Antibody Fv design against an SH3 domain-containing protein from Scytonema

The site on this SH3 domain-containing protein, from an unclassified Scytonema, poses a mixed chemical problem. Aliphatic side chains on its strands lie beside lysines, a glutamate and loop asparagines, so a binder has to cover nonpolar surface while finding partners for the polar groups it shields from water.

Target sequence: MLGCPQYDTWYVFKNHVDIQPETSGSIAEVLVINAPSGLNVREQADTSARELGKIPNGSKVYVYGEGKDNDGLRWIQVKSNNWVASNGWVATEYLKILSVR

Starting Fv: VH: EVQLVESGGGLVQPGGSLRLSCAASGYNFNLGIINWVRQAPGKGLEWVGWIKVLKRKPTYAADFKRRFTFSLDTSKSTAYLQMNSLRAEDTAVYYCAKDPLSYSYDDDDEIVWGQGTLVTVSS VL: DIQLTQSPSSLSASVGDRVTITCSASQDVSILLNWYQQKPGKAPKVLIYFADRLQSGVPSRFSGSGSGTDFTLTISSLQPEDFATYYCQQIAYLPRTFGQGTKVEIK

This is the structural model for those sequences.
């Protein structure tokens, strides 16, 4: 049970997920929703952390690793992509799971 | 099993006030977003605004920002729409609707509308 | 504001017909577009969300497609209960906006 992909899916949005461009080590594909000004990608899982860039609303991205609870929010990692050149953290309240890997 | 039920509509004179309720059940209300949408008789649908429940953060469409206020009673899983300085053009059926929960994989992750409540603003 | 233009504004069809309704957005909304059915005196009912995802409990004869600016709702074999008005809605930008509606009537 522990370490099963489908169990990791439920944990992913509470804990952790990973994204391309390099490997298929991601644990879910997600849709950015409810972020009409774009989804902030932050250097740390922290609302005061430096903003690295924004992923447009309606974008599909992969999430990676374990999630993190901080500032009353749940955070997950994204890796560098077409909109943000660095790995960073996004708030899961703006993500909808499309598929689990 | 997810349900939203609006209430509080009725007849009110121009310049009057009215508070609508949207009682929600069958999902985690605190993680949701409640939209308000209206439809004037014989007309299309118009988004009034939304409130993000967890942050208690409302956003209004520009035409309603000064006269309409969203609020919440999370202990009752209820959203409110306070309407002030009502005009004849505010006559409409008012709906509340929930968005899909943004970080849920569960079946309670669906869009649901209430049945609507009619507001008539007339002398 | 993003304008959504539905085509046609109305149509007449017979039971069993294949019906196609389009929705064009004035700018790119990605897949953040929903379809609703509304019968007279009733609340709108969600059919499709995120362009092509079927809402739970909606018959499989309904389908959605599209991305960006051009979207289609298809009813593969029209049933008596499908005579209604259909709306698209974009949820990518604020204010959220609806198409003007497409009325589907009995021929």
């Amino acid at each position: 049970m522990l370490g099963c992909p489908q169990y990791d899916t439920w944990y992913v949005f509470k804990n952790h997920v990973d994204i391309q461009p390099e490997t298929s080590g991601s644990i879910a594909e997600v849709l950015v929703i409810n972020a009409p000004s774009g989804l902030n990608v932050r250097e740390q899982a922290d609302t005061s952390a430096r903003e690295l860039g924004k992923i447009p609303n309606g974008s599909k991205v992969y999430v990676y690793g374990e999630g993190k609870d901080n500032d009353g929010l749940r955070w997950i990692q994204v890796k560098s992509n077409n909109w943000v050149a660095s790995n960073g953290w996004v708030a899961t309240e703006y993500l909808k799971i499309l598929s689990v890997r | 099993e997810v349900q939203l039920v609006e209430s509080g509509g009725g007849l009110v004179q121009p310049g009057g006030s009215l508070r609508l309720s949207c009682a929600a059940s069958g999902y985690n209300f605190n993680l949701g977003i409640i939209n308000w949408v209206r439809q004037a008789p014989g007309k299309g649908l118009e988004w009034v605004g939304w409130i993000k429940v967890l942050k208690r953060k409302p956003t209004y469409a520009a035409d309603f920002k000064r006269r309409f206020t969203f609020s919440l009673d999370t202990s009752k899983s209820t959203a409110y729409l306070q309407m002030n300085s009502l005009r004849a053009e505010d006559t409409a059926v008012y709906y509340c609707a929930k968005d899909p929960l943004s970080y849920s994989y569960d079946d309670d992750d669906e869009i649901v509308w209430g049945q609507g409540t009619l507001v008539t603003v007339s002398s | 504001d993003i304008q959504l233009t539905q085509s046609p504004s109305s149509l007449s069809a017979s039971v069993g017909d294949r019906v196609t309704i389009t929705c064009s957005a004035s700018q790119d909304v990605s897949i953040l577009l929903n379809w609703y059915q509304q019968k007279p005196g009733k609340a709108p009912k969600v059919l499709i969300y995120f362009a092509d995802r079927l809402q739970s409990g909606v018959p499989s004869r309904f389908s959605g497609s599209g991305s960006g600016t051009d979207f289609t709702l298809t009813i593969s074999s029209l049933q008596p209960e499908d005579f209604a008005t259909y709306y698209c809605q974009q949820i990518a930008y604020l204010p959220r906006t609806f198409g003007q509606g497409t009325k589907v009537e009995i021929k």

Numbering is sequential along each chain and follows no antibody scheme. All structures and outcomes here are computed, not measured. Each design is built on and compared with the best so far, called the template.

Predicted binding under heavy-chain Y105V is severely impaired. In CDR-H3, Tyr105 rests against target Ile97 and Val100. The shorter, branched valine may suit that spot poorly, but the variant yields no reliable pose to confirm this. The template keeps tyrosine.

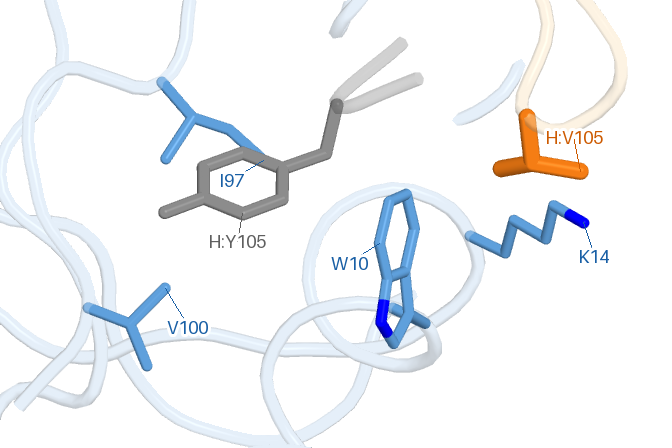
Heavy-chain Y105V laid onto the template pose, with the old side chain gray, the new one orange, and target Trp10, Lys14, Ile97 and Val100 blue. Dashes in these pictures mark polar contacts in a single prediction; the description keeps to bonds found in a majority of the models.

Compared with the template, the design carrying light-chain Y93N shows a large loss of predicted affinity and is dropped. Tyr93 of CDR-L3 only grazes target Pro36, yet with asparagine the complex cannot be modelled confidently. So slight a contact does not explain the loss.

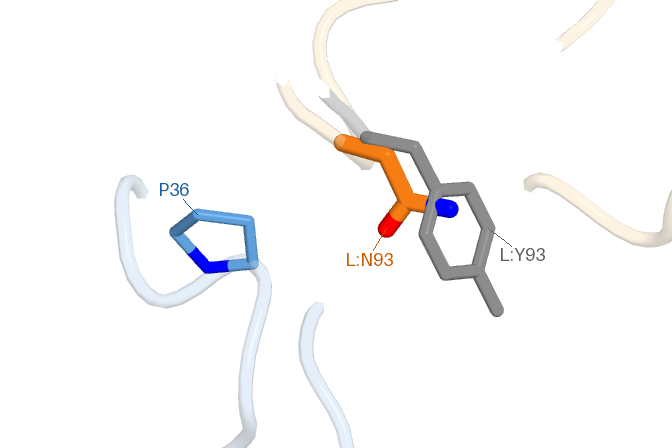
Light-chain Y93N laid onto the template pose beside target Pro36.

For heavy-chain K52L, computed affinity is badly compromised, and the substitution is discarded. Lys52 of CDR-H2 lightly touches target Asn34 and Tyr94, while the leucine variant has no dependable pose. A purely nonpolar side chain is plausibly a poor match for these polar neighbours.

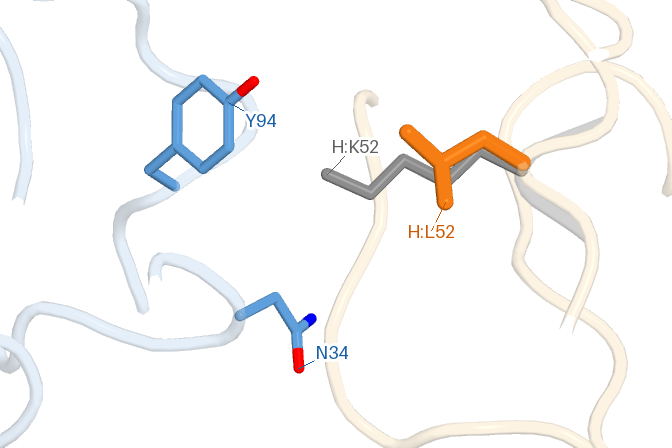
Heavy-chain K52L superimposed on the template pose near target Asn34 and Tyr94.

Heavy-chain Y105E/light-chain S30T makes essentially no difference to predicted complex formation, so the template stays. Heavy-chain Glu105 only skims target Ile97 and Val100, where tyrosine packed. Light-chain Thr30 still lies against target Gly58 but lacks serine's hydrogen bond to its backbone. A ring at heavy-chain position 105 thus seems dispensable in this pairing, and the contacts leave unclear why valine fares so much worse.

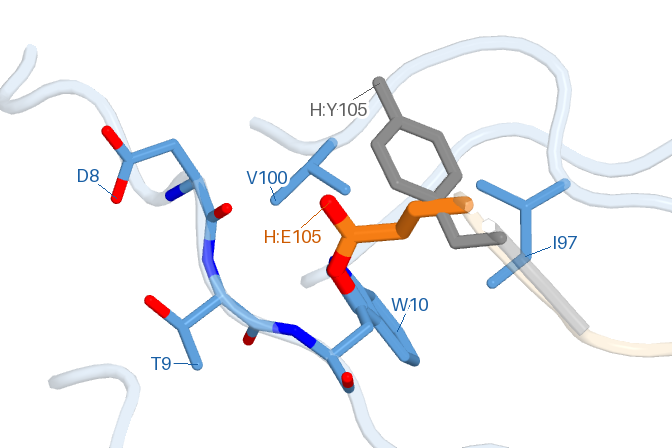
Heavy-chain Y105E among target Asp8, Thr9, Trp10, Ile97 and Val100.

With the template as baseline, light-chain L32N sharply lowers predicted affinity and is not kept. Leu32 of CDR-L1 nestles against target Leu31, Asn57 and Gly58, whereas asparagine gives no trustworthy pose. An amide here probably sacrifices nonpolar packing and is costly to remove from water.

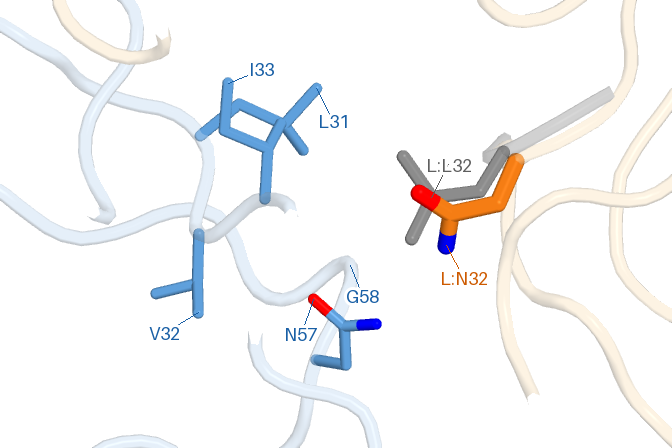
Light-chain L32N laid onto the template pose near target Leu31, Asn57 and Gly58.

Heavy-chain D109E/light-chain R53F leaves modelled affinity greatly diminished and is set aside. In the template, heavy-chain Asp109 forms a salt bridge with target Lys96, and light-chain Arg53 lies against target Leu98 and hydrogen-bonds to its backbone. The variant cannot be placed reliably. The longer glutamate may misplace the charge, and phenylalanine cannot donate the hydrogen bond, but neither can be singled out.

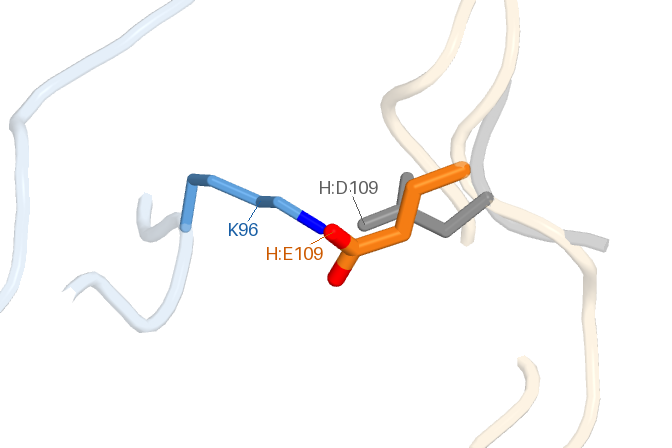
Heavy-chain D109E superimposed on the template pose beside target Lys96.

Predicted binding under heavy-chain P100L is improved. Pro100 of CDR-H3 has no consistent target contact, while leucine just reaches target Lys96. That touch is small, so freeing the backbone from proline's ring may also help the loop settle. This design becomes the template.

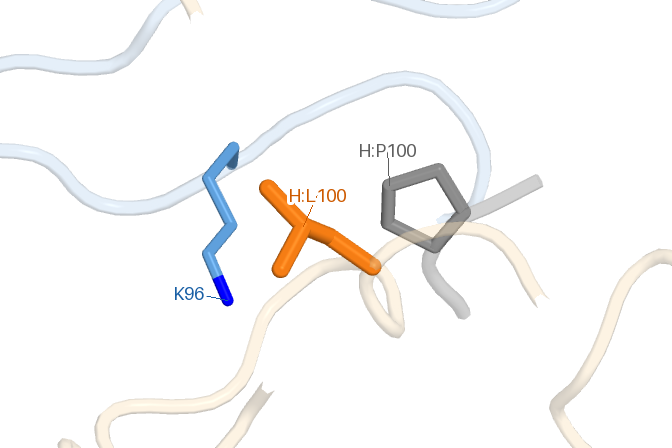
Heavy-chain P100L beside target Lys96.

Relative to the template, the design carrying heavy-chain S102P/T104 in place of both serines (S102P/S104T) shows a gain in predicted affinity. Pro102 stays against target Glu93 but gives up serine's hydrogen bond to that residue's backbone. Thr104 hydrogen-bonds to target Lys96, where the template's serine only brushes target Val12, Lys96 and Ile97. A stiffer loop, the new bond or both could be responsible, and both substitutions are carried forward.

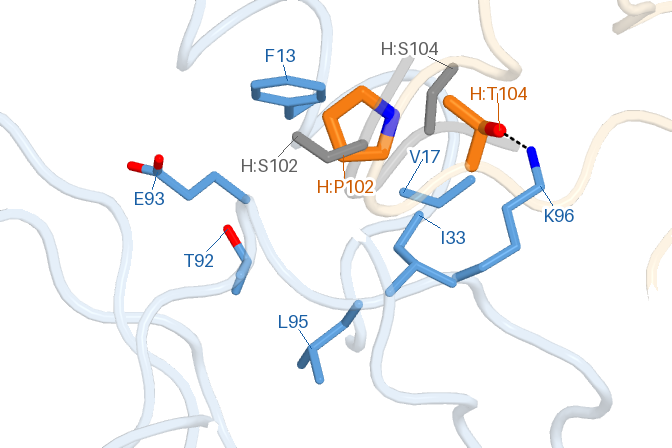
Heavy-chain S102P/S104T near target Thr92, Glu93, Leu95 and Lys96.

For heavy-chain N28I/light-chain I31Y, expected affinity is compromised, and neither substitution is kept. Heavy-chain Ile28 packs against target Val12, which asparagine hardly reached. At light-chain position 31, tyrosine trades isoleucine's contact with target Leu31 for target Lys60, while light-chain Arg53 gains a hydrogen bond to the target Leu98 backbone. Losing the aliphatic contact may outweigh these additions, though the effects are not separated.

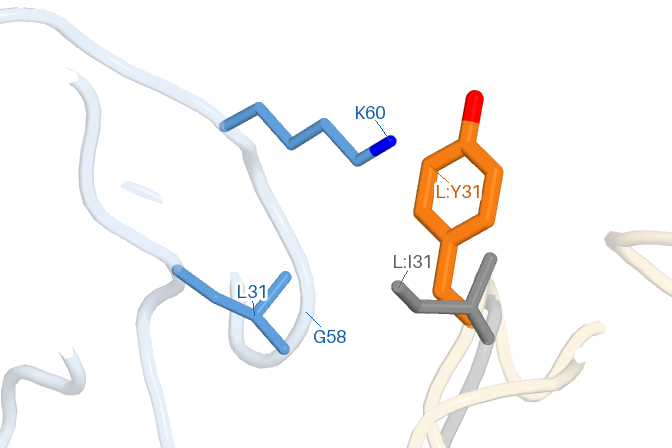
Light-chain I31Y with target Leu31, Gly58 and Lys60.

Heavy-chain N30E/K52R has little consequence for predicted complex formation, and the template is unchanged. Neither residue at position 30 contacts the target steadily. Arg52 replaces lysine's faint contacts with a hydrogen bond to the target Asn34 backbone, a salt bridge to target Glu93 and packing against target Tyr94. The pose also shifts, and the added contacts bring no net benefit.

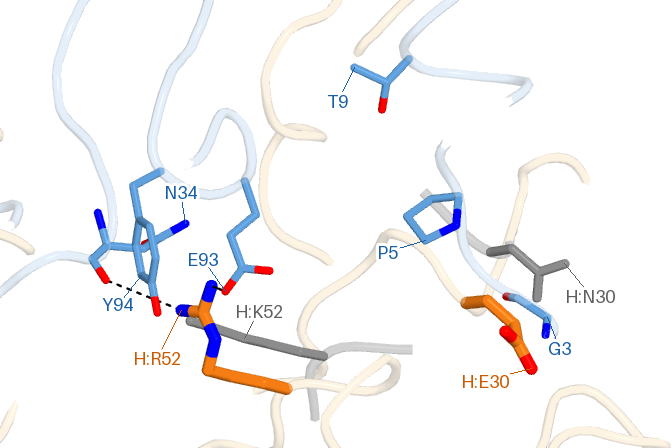
Heavy-chain N30E/K52R with target residues including Asn34, Glu93 and Tyr94.

Against the same baseline, heavy-chain K52R alone raises predicted affinity and enters the template. Arginine again bonds to the target Asn34 backbone and lies against target Tyr94, now without the salt bridge. Its flat, hydrogen-donating guanidinium group seems to suit this spot better than lysine or leucine does. The comparison suggests that heavy-chain N30E offsets the benefit in the paired design.

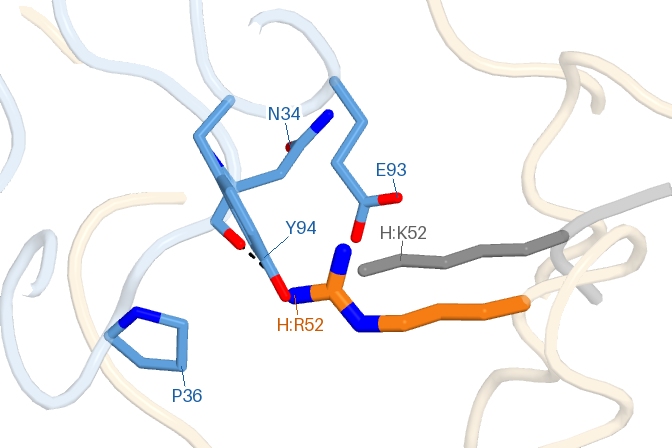
Heavy-chain K52R among target Asn34, Pro36, Glu93 and Tyr94.

With heavy-chain T104W, computed affinity is diminished versus the template, which keeps threonine. Thr104 hydrogen-bonds to target Lys96, whereas tryptophan does so through its backbone instead. The indole may be too bulky here, and it adds no evident packing.

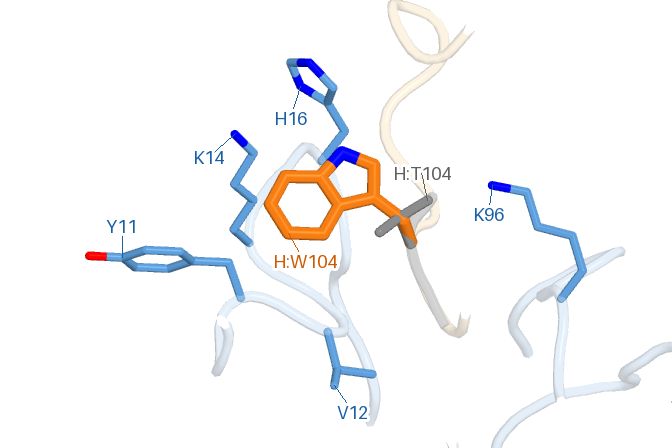
Heavy-chain T104W near target Tyr11, Val12, Lys14, His16 and Lys96.

Predicted binding under light-chain S30A/R53S is improved, and the pair joins the template. Ala30 stays against target Gly58 without serine's hydrogen bond, and Ser53 loses what is by now only a faint arginine contact with target Leu98. Elsewhere, heavy-chain Asp108 gains a salt bridge to target Lys14, and light-chain Leu32 gains packing against target Leu31. The smaller side chains may let the Fv seat better, but neither earns individual credit.

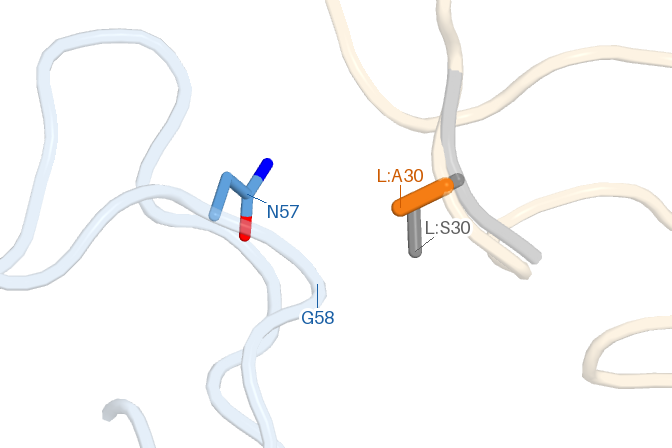
Light-chain S30A beside target Asn57 and Gly58.

Compared with the template, the design carrying heavy-chain L101R/Y103F shows a loss of modelled affinity and is dropped. Arg101 retains leucine's backbone hydrogen bond to target Lys96. Phe103 keeps tyrosine's packing against target Thr92, Leu95 and Ile97 and its main-chain bond to Leu95, and adds target Ile76. However, heavy-chain Leu100 loses its packing against target Lys96, and heavy-chain Asp108 its bridge to target Lys14. Added positive charge near these lysines is a possible cause.

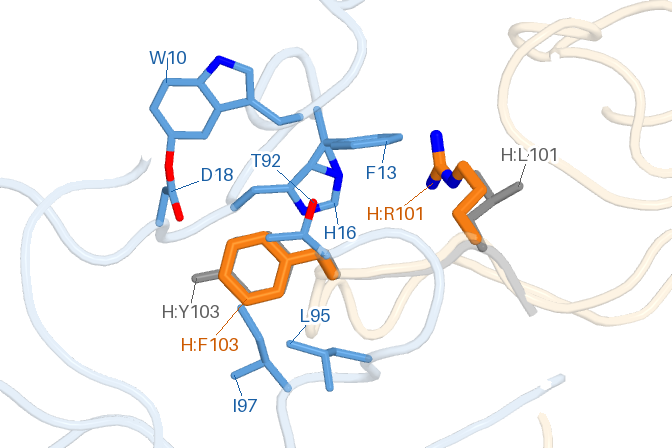
Heavy-chain L101R/Y103F with target residues including Phe13, Thr92, Leu95 and Ile97.

For heavy-chain K55R, predicted affinity is essentially unaltered, so lysine stays. Arginine preserves the salt bridge to target Glu93 and the hydrogen bond to target Tyr94, while its packing moves from target Glu93 to Leu73. The contacts of heavy-chain Asp108 with target Lys14 and light-chain Leu32 with target Leu31 lapse. Either cation appears to serve.

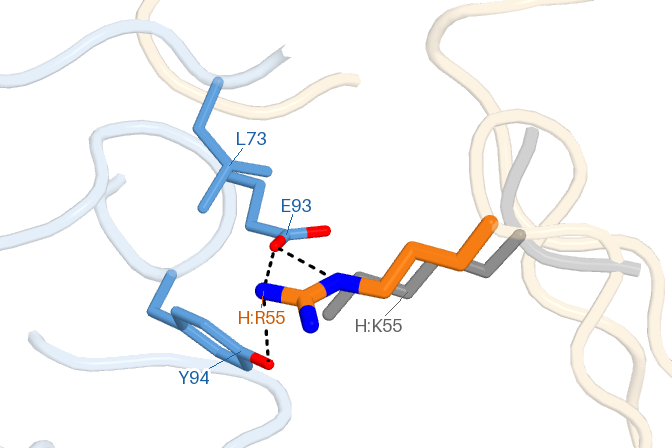
Heavy-chain K55R with target Leu73, Glu93 and Tyr94.

Heavy-chain Y103F/T104S makes no clear difference to computed complex formation and is not adopted. Phe103 reproduces tyrosine's contacts with target Thr92, Leu95 and Ile97, and Ser104, like threonine in this template, only grazes target Lys96 and Ile97. Heavy-chain Asp108 again loses its salt bridge. The tyrosine hydroxyl looks dispensable, making heavy-chain L101R the likelier cause of the earlier loss.

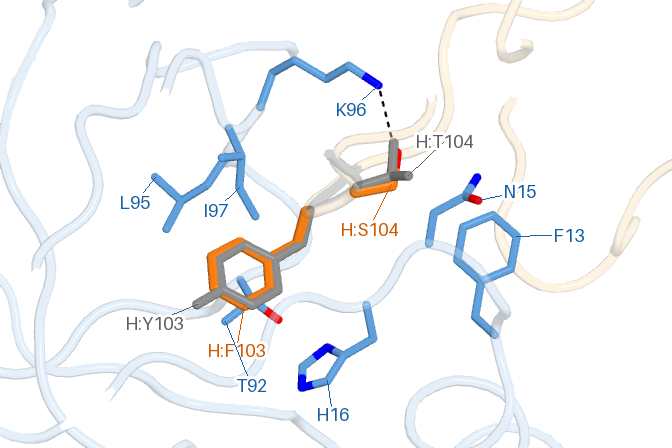
Heavy-chain Y103F/T104S near target Thr92, Leu95, Lys96 and Ile97.

The best design overall carries heavy-chain K52R/P100L/S102P/S104T and light-chain S30A/R53S. Its predicted binding is far better than that of the starting Fv, and its interface is modelled with confidence.

Final Fv: VH: EVQLVESGGGLVQPGGSLRLSCAASGYNFNLGIINWVRQAPGKGLEWVGWIRVLKRKPTYAADFKRRFTFSLDTSKSTAYLQMNSLRAEDTAVYYCAKDLLPYTYDDDDEIVWGQGTLVTVSS VL: DIQLTQSPSSLSASVGDRVTITCSASQDVAILLNWYQQKPGKAPKVLIYFADSLQSGVPSRFSGSGSGTDFTLTISSLQPEDFATYYCQQIAYLPRTFGQGTKVEIK

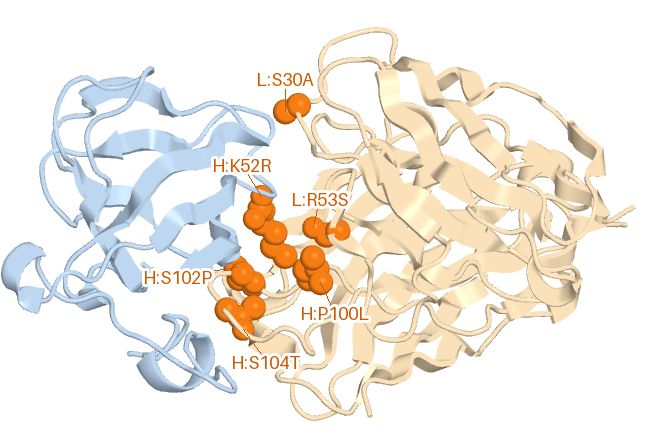
The whole final complex, with the target pale blue, the binder pale orange and side chains that differ from the start as orange spheres.

The predictions favor an interface with complementary charges around target Glu93 and Lys96. On the heavy chain, this means arginine at 52 for target Asn34 and Tyr94, either lysine or arginine at 55 for target Glu93, and Leu100 and Asp109 beside target Lys96. Heavy-chain Pro102 and Thr104 are favored as a pair, with an aromatic ring at 103 over target Thr92, Leu95 and Ile97. On the light chain, the models favor nonpolar Ile31, Leu32 and Phe50 around target Leu31, small residues at 30 and 53 together, and retention of Tyr93.

The predictions disfavor leucine at heavy-chain 52, tryptophan at 104, valine at 105 and probably arginine at 101, as well as asparagine at light-chain 32 or 93. Heavy-chain D109E/light-chain R53F and heavy-chain N28I/light-chain I31Y are disfavored as pairs. Extra contacts at a substituted residue do not ensure a predicted gain, so each substitution is best judged across the whole interface.